Antibody recognition of a loop in a bacterial transcriptional regulator

The target was a transcriptional regulator from Alteromonadales, or possibly one domain of it. Its site centred on a loop near the C-terminus, which the starting antibody Fv held between VH and VL.

Target sequence: MSIKALQEAIKFSGGQAALADKLGKKQGHISMWIRRGKIPAEMVLKIEKVSNVPRHELRSDLYPPEEYCFLCRNVGHK

Starting Fv: VH: QVQLKQSGPGLVQPSQSLSITCTVSGFTSTNASDHWVRQSPGKGLEWLGVIWADDDIYYNTPFTSRLSINKDNSKSQVFFKMNSLQSNDTAIYYCARQQSPDQAYFDYWGQGTLVTVSA VL: DILLTQSPVILSVSPGERVSFSCRASQSVYNYLHWYQQRTNGSPRLLIKYVSQPMSGIPSRFSGSGSGTDFTLSINSVESEDIADYYCQQVFYPPVTFGAGTKLELK

Predicted complex (target, then binder):
Amino acid sequence: MSIKALQEAIKFSGGQAALADKLGKKQGHISMWIRRGKIPAEMVLKIEKVSNVPRHELRSDLYPPEEYCFLCRNVGHK
Amino acid sequence: QVQLKQSGPGLVQPSQSLSITCTVSGFTSTNASDHWVRQSPGKGLEWLGVIWADDDIYYNTPFTSRLSINKDNSKSQVFFKMNSLQSNDTAIYYCARQQSPDQAYFDYWGQGTLVTVSA
Amino acid sequence: DILLTQSPVILSVSPGERVSFSCRASQSVYNYLHWYQQRTNGSPRLLIKYVSQPMSGIPSRFSGSGSGTDFTLSINSVESEDIADYYCQQVFYPPVTFGAGTKLELK
Repeated sequence: MSIKALQEAIKFSGGQAALADKLGKKQGHISMWIRRGKIPAEMVLKIEKVSNVPRHELRSDLYPPEEYCFLCRNVGHK
Repeated sequence: QVQLKQSGPGLVQPSQSLSITCTVSGFTSTNASDHWVRQSPGKGLEWLGVIWADDDIYYNTPFTSRLSINKDNSKSQVFFKMNSLQSNDTAIYYCARQQSPDQAYFDYWGQGTLVTVSA
Repeated sequence: DILLTQSPVILSVSPGERVSFSCRASQSVYNYLHWYQQRTNGSPRLLIKYVSQPMSGIPSRFSGSGSGTDFTLSINSVESEDIADYYCQQVFYPPVTFGAGTKLELK
């Protein structure tokens, strides 16, 4: 996971507290994700929805860019 | 309107090959990909493989050694060949069209070809 | 391979009743989950793409919901023409896989 991607989501949302509010979480949850360097799997799509940060940038281990969608050749770069 | 029409044999002897031609008519897309799916009582709907718009091919793993998919864009035809058929290959075989890589779903299906492999 | 588990195997309902079809994936397929209808002797017909988006011409009584691993197809007032088998399909991970289907029948 890229800490940069989470920080972009925080920036789009207006800060850690703002992002947490949009997700139904507390600011401490966001801080913990930063400290651990990992966004919980179940939060990835919710963060994408509220921040426009793509899922494959948030958790590339769960959403590999090359395997993002089998039938969607354009997102798999061929 | 796009239509997929299938042709090919209905009864096949064990160890023989199956060949099906899928002919596409109506409004077509140069970005289309064509998939093959079979349906049997034992395994239900089973995806077999795809030939992409750029002619790249991906076979479902159990079929890689005996499945061949080809196409002829000038005739709007897609060809399916499967070798070494056995009785558990008895199924209805379908071609299905994905009109665009941006559309990750099958827009159109052929009418199906019932293939019976005698025991 | 991604396993799609559909339940129940058979739904028996009266006309006008609301019915729901369940599809559960062995791991997340995100929103790359589609629903098909197949009438006797017919080819599969795409009903709902991307979980919740009806195809053109699909009656408004059909709807889809869910995300990730848990998906539902609903018919809010069943009609006799809805007698068919219903399948979910995922297209995110190769190979493309389908559920085993749920048969809708009228009492």

Residues are numbered sequentially along each chain, not by an antibody scheme. Antibody residues carry VH or VL, and unprefixed residues belong to the target. All structures and binding effects were computed, not measured, and may be mistaken.

At the start, F70 lay among VH W47, VH W52, VH Y58, VL P94 and VL V96. Its neighbour L71 rested against a group that included VH Q98, VH F106 and VL V91, while R73 formed salt bridges with VH D54 and VH D56. Each round mutated the running best, initially this Fv.

Round 1 combined VH P101D and VH A104W in CDR-H3. The proline had grazed L71 through N74, and the alanine had rested against L71. The variant came out behind in the prediction and was dropped. It could not be placed reliably on the target. Tryptophan may have crowded L71, or losing proline may have loosened the CDR.

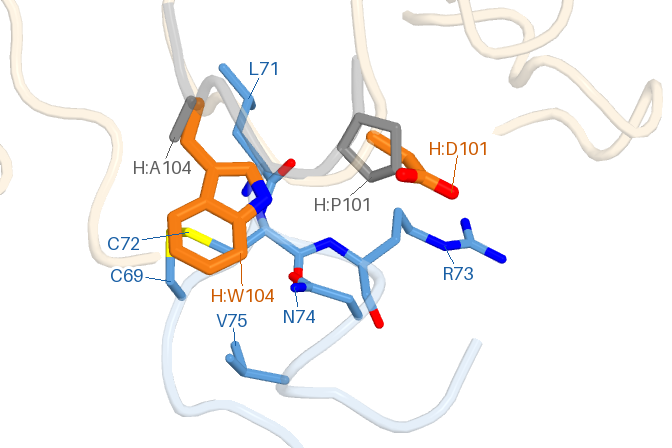
VH A104W and VH P101D overlaid on the earlier pose near C69 and L71 to V75, with old side chains gray, new ones orange and target residues blue. These views use one predicted model apiece and draw its polar contacts as dashes; the text counts only contacts that most of the models share.

Round 2 paired VH Y58R with VL V91A. The tyrosine had lain against F70, while the valine touched L71 and shared a backbone hydrogen bond with it. The prediction put this pair behind the running best. No dependable binding geometry emerged, perhaps because both mutations took nonpolar surface away from the loop's hydrophobic centre.

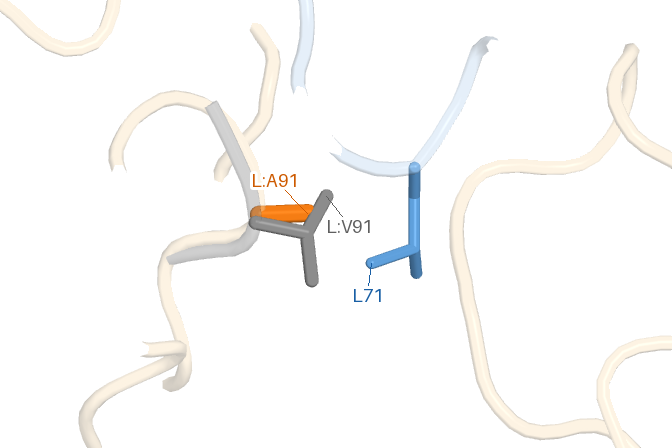
VL V91A beside L71, overlaid on the earlier pose.

Round 3 introduced VH A104R, VL Y30L and VL Y32F. The alanine had contacted L71, VL Y30 had brushed R55, and VL Y32 had covered C69 and C72. Together they came out behind in the prediction. The modelled complex was too uncertain to interpret, although a long, charged arginine beside L71 was a plausible liability.

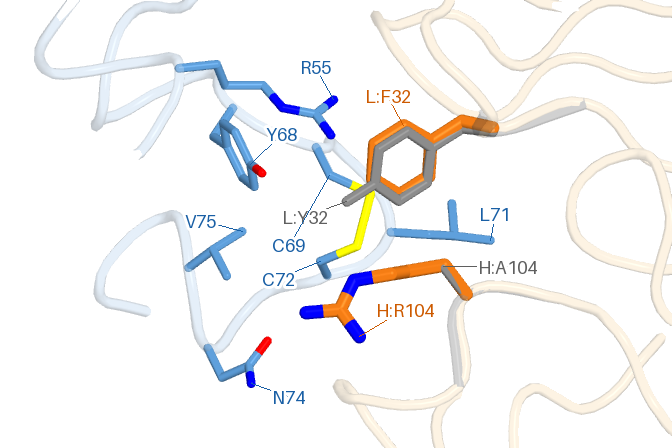
VH A104R and VL Y32F overlaid on the earlier pose near C69, L71 and C72.

Round 4 changed two residues flanking F70, through VH Y58N and VL P94Q. The variant finished about level in the prediction, so the starting Fv remained the running best. Both amide side chains still met F70, and VH P101 gained contact with V75. This edge of the pocket apparently tolerated some neutral polar groups.

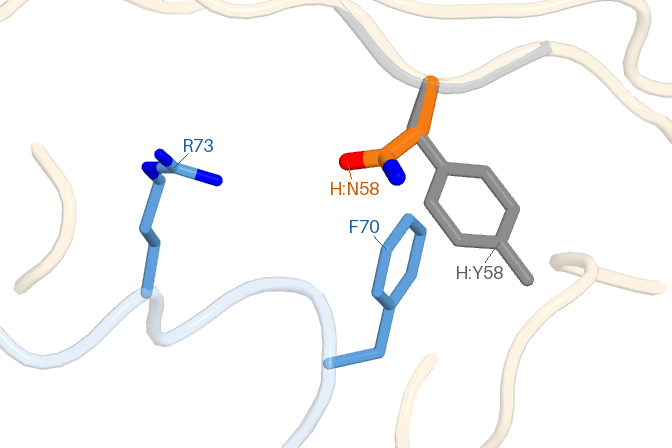
VH Y58N near F70 and R73, with the old Fv overlaid on the new pose.

Round 5 tested VH W52F with VL P94T. The tryptophan had spanned F70, L71 and R73, and the proline had bordered F70. This design fell behind in the prediction and was set aside. Its position on the target was unresolved, but a smaller ring might have struggled to cover the same stretch.

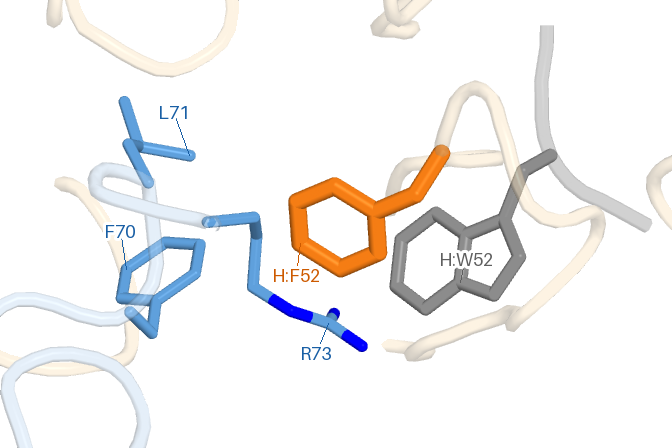
VH W52F with F70, L71 and R73.

Round 6 brought together VH D56W, VH D102N and VL Y32W. The old residues had, respectively, formed a salt bridge with R73, skimmed N74, and covered C69 and C72. The variant came out ahead in the prediction and became the running best. The Fv shifted, with VH W56 lying against K49, V50 and R73 and hydrogen-bonding to the K49 backbone. VL W32 covered E66 through C69 as well as C72, and bonded to the backbones of P65 and Y68. VH Y58 reached N52 and VL Y30 reached P65 and E66, while VL F92 left Y68. Indole offers a broad face and a hydrogen-bond donor, which probably helped widen the interface, though neither tryptophan was tested alone.

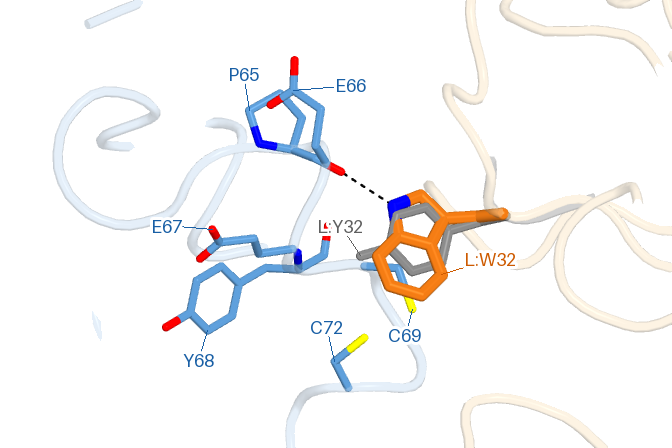
VL Y32W near P65 to C69 and C72, with the old Fv overlaid on the new pose.

Round 7 made VL Y30F and VL W32Y in CDR-L1. The tyrosine had touched P65 and E66, and the tryptophan had lain along the loop, bonded to its backbone. In the prediction the pair came out behind, so both old residues stayed. No trustworthy complex was obtained, and the loss of the indole, the VL Y30 hydroxyl or both could have been responsible.

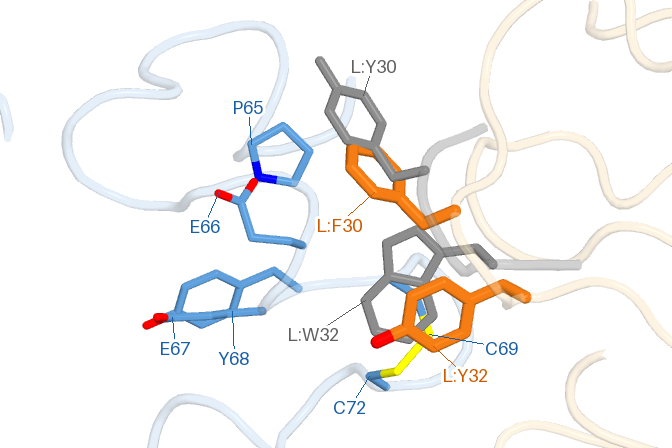
VL W32Y and VL Y30F with P65 to C69 and C72.

Round 8 consisted of VH Y58F alone, removing the hydroxyl from a ring that touched N52 and F70. It came out ahead in the prediction and was carried forward. Phenylalanine kept both contacts, while VH W56 lost its contact with R73, so the contacts did not explain the gain. Possibly the ring was easier to bury without a hydroxyl that had to shed water.

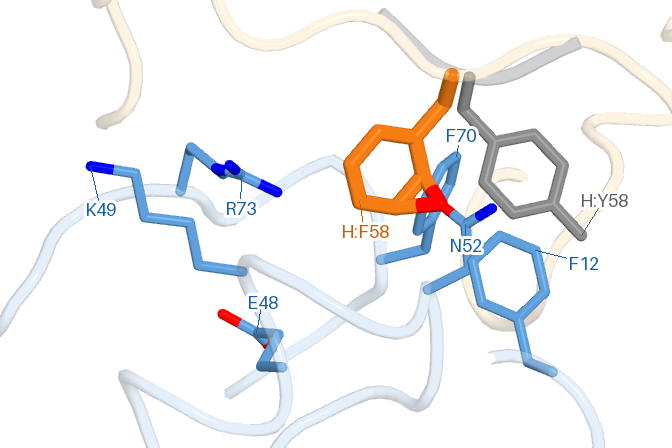
VH Y58F among F12, K49, N52, F70 and R73.

Round 9 altered CDR-L3 with VL F92L and VL Y93S. The phenylalanine had touched H56, P65 and C69, with its backbone hydrogen-bonded to H56 and F70. The tyrosine had bonded to E8 and rested on P54 and E57. The prediction placed this variant far ahead, making it the running best. VL L92 preserved the backbone bonds and the contacts with H56 and C69, and VL S93 hydrogen-bonded to E57. R73 regained its salt bridge with VH D54 and its contact with VH W56. Meanwhile VH H35 and VH A104 drew away from L71, and VL W32 lost its bond to Y68. Smaller side chains may have let the Fv settle more comfortably, but their separate contributions were unknown.

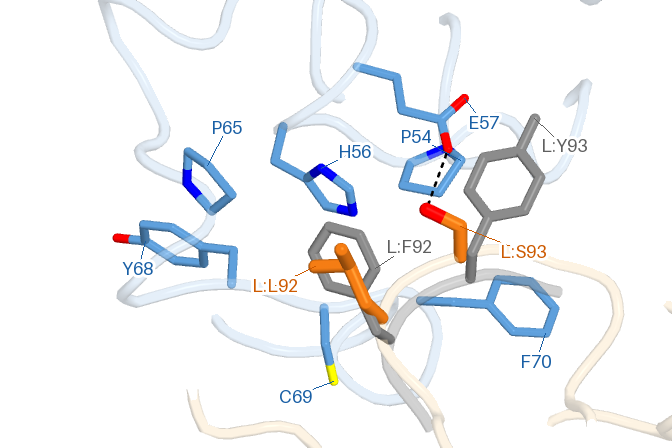
VL F92L and VL Y93S near P54, H56, E57, C69 and F70.

Round 10 combined VH F58H, VH F106L and VL S93D. VH F58 had contacted F12, N52 and F70, VH F106 had supported L71, and the serine had bonded to E57. The trio came out far behind in the prediction. Histidine lost F12, and leucine scarcely reached L71, although VH H35 regained it. Aspartate bonded to H56 but put a negative charge near E57, and the VL L92 backbone lost its bond to H56. Charge repulsion and thinner hydrophobic packing were both likely costs.

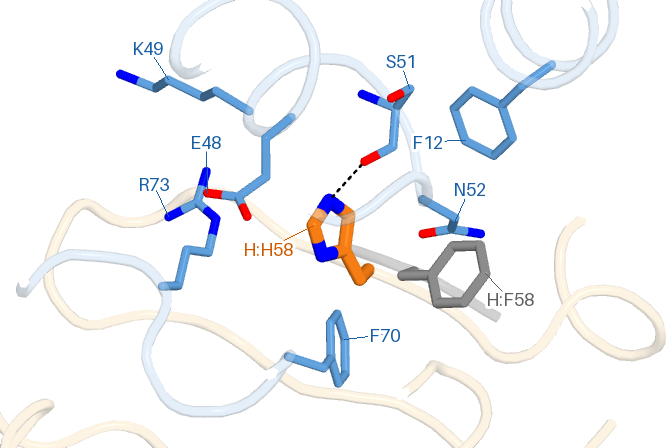
VH F58H among F12, K49, N52, F70 and R73.

Round 11 applied VH A104L, VH F106R and VL W32Y. The alanine had only grazed C69, L71 and C72, and the phenylalanine had pressed on L71. The tryptophan had bonded to the P65 backbone while covering E67 through C69 and C72. This variant landed far behind the running best in the prediction. It had no reliable placement, and burying a charge beside L71 was one possible cause.

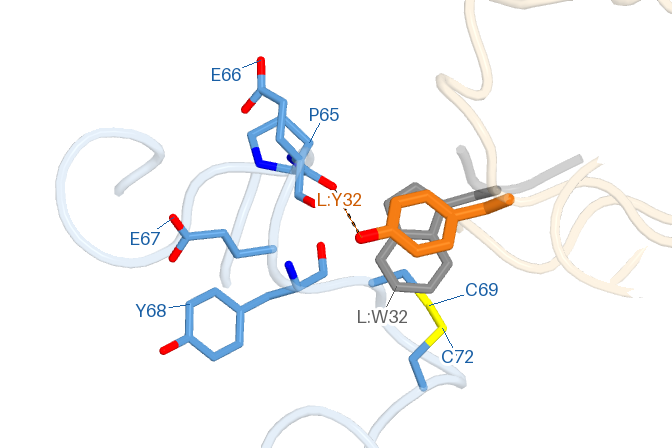
VL W32Y with P65 to C69 and C72.

Round 12 tried VH A53D, VL P94I and VL V96I. The alanine had brushed N74, the proline had touched P54 and F70, and the valine had also met F70. The prediction left the design far behind. Aspartate found no lasting partner, VL I94 exchanged P54 for N52, and VL I96 added L71. New contacts appeared elsewhere, including VH V50 with F70, but VH W52 lost F70 and its hydrogen bond to N52, and VH W56 lost V50. Extra bulk around F70 may have displaced CDR-H2.

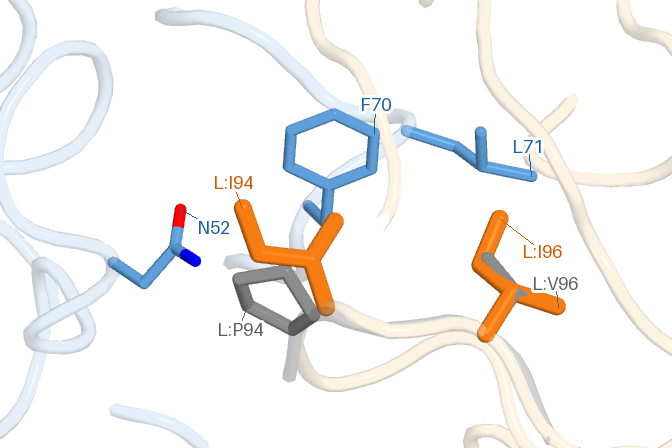
VL P94I and VL V96I near N52, F70 and L71, with the old Fv overlaid on the new pose.

Round 13 restored two starting residues through VH W56D and VL W32Y. The VH tryptophan had covered K49, V50 and R73, and the VL tryptophan E67 through C69 and C72. The pair came out far behind in the prediction. Aspartate formed salt bridges with K49 and R73 but lost V50. Tyrosine bonded to the backbones of P65, E67 and Y68 but lay against only Y68 and C69. The added polar bonds apparently could not replace broad surface coverage at one or both positions.

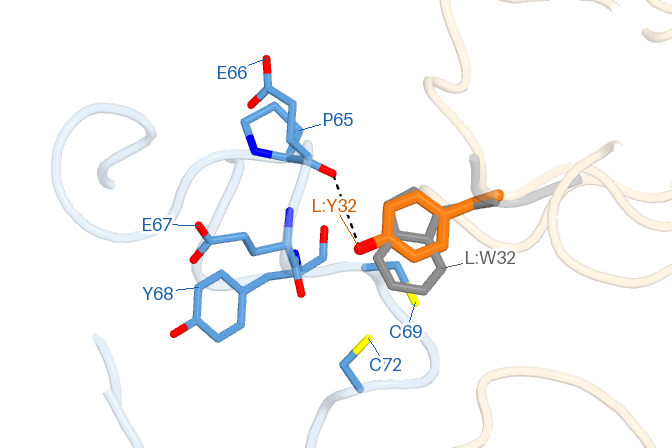
VL W32Y beside P65 to C69 and C72.

Round 14 made the single reversion VH N102D, where asparagine had lightly touched V75. The prediction was essentially unchanged, and the running best kept asparagine. Aspartate made the same glancing contact, suggesting that the gain in round 6 had come from one or both tryptophans.

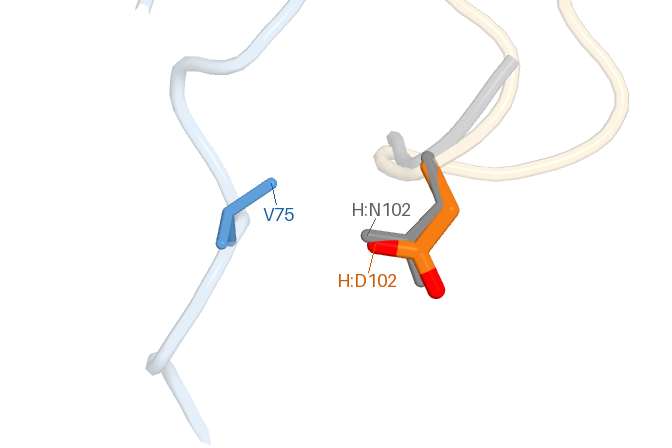
VH N102D beside V75.

Round 15 paired VL W32M with VL L92S. The tryptophan had covered the loop and bonded to the P65 backbone, while the leucine had touched H56 and C69 and bonded through its backbone to H56 and F70. This variant came out far behind in the prediction. No credible complex was found. Methionine lacks the flat face and donor of indole, and serine offers little nonpolar surface, so the enclosure around C69 may have opened.

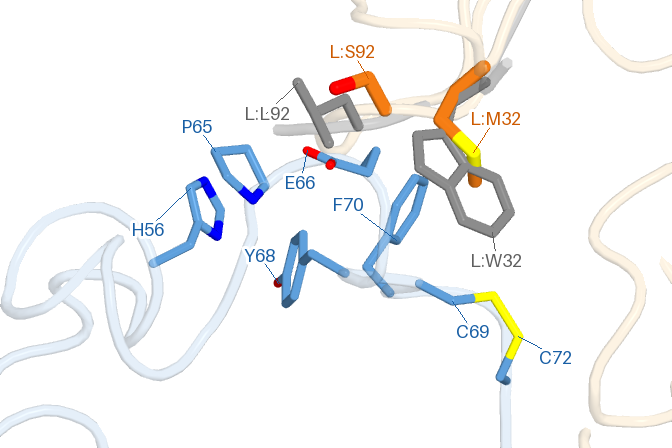
VL W32M and VL L92S near H56, P65, Y68, C69 and F70.

The overall best was the design from round 9, which came out far ahead of the start and had a confidently predicted interface. It carried VH D56W, VH Y58F, VH D102N, VL Y32W, VL F92L and VL Y93S.

Final Fv: VH: QVQLKQSGPGLVQPSQSLSITCTVSGFTSTNASDHWVRQSPGKGLEWLGVIWADDWIFYNTPFTSRLSINKDNSKSQVFFKMNSLQSNDTAIYYCARQQSPNQAYFDYWGQGTLVTVSA VL: DILLTQSPVILSVSPGERVSFSCRASQSVYNWLHWYQQRTNGSPRLLIKYVSQPMSGIPSRFSGSGSGTDFTLSINSVESEDIADYYCQQVLSPPVTFGAGTKLELK

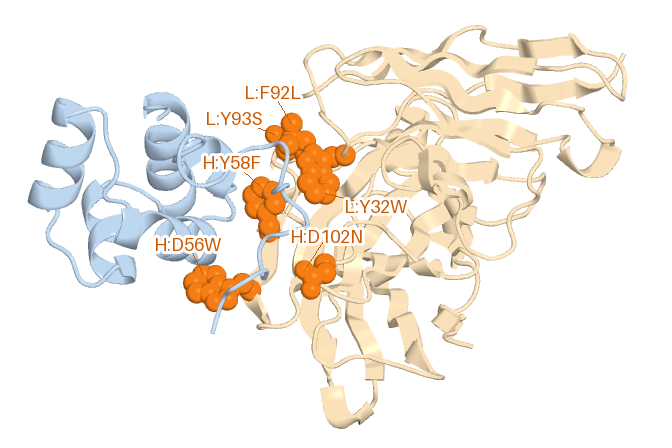
The whole final complex, with the target pale blue, the Fv pale orange and side chains that differ from the start as orange spheres.

The predictions favored a largely hydrophobic cradle for F70 and L71, built from aromatic VH W47, VH W52, VH F58 and VH F106 and compact VL V91, VL P94 and VL V96. Hydrogen bonds from VH Q98 and the CDR-L3 main chain held the loop's backbone, and acidic VH D54 paired with R73. Around that core, they favored broad tryptophans at VH 56 and VL 32, together with leucine at VL 92 and a small, neutral hydrogen-bonding residue at VL 93. VH 102 accepted asparagine or aspartate equally. The features to avoid, all inferred from combined mutations, were bulk or charge at VH 104, a smaller or charged residue at VH 106, crowding of F70, an acid beside E57, and smaller replacements for the interface tryptophans.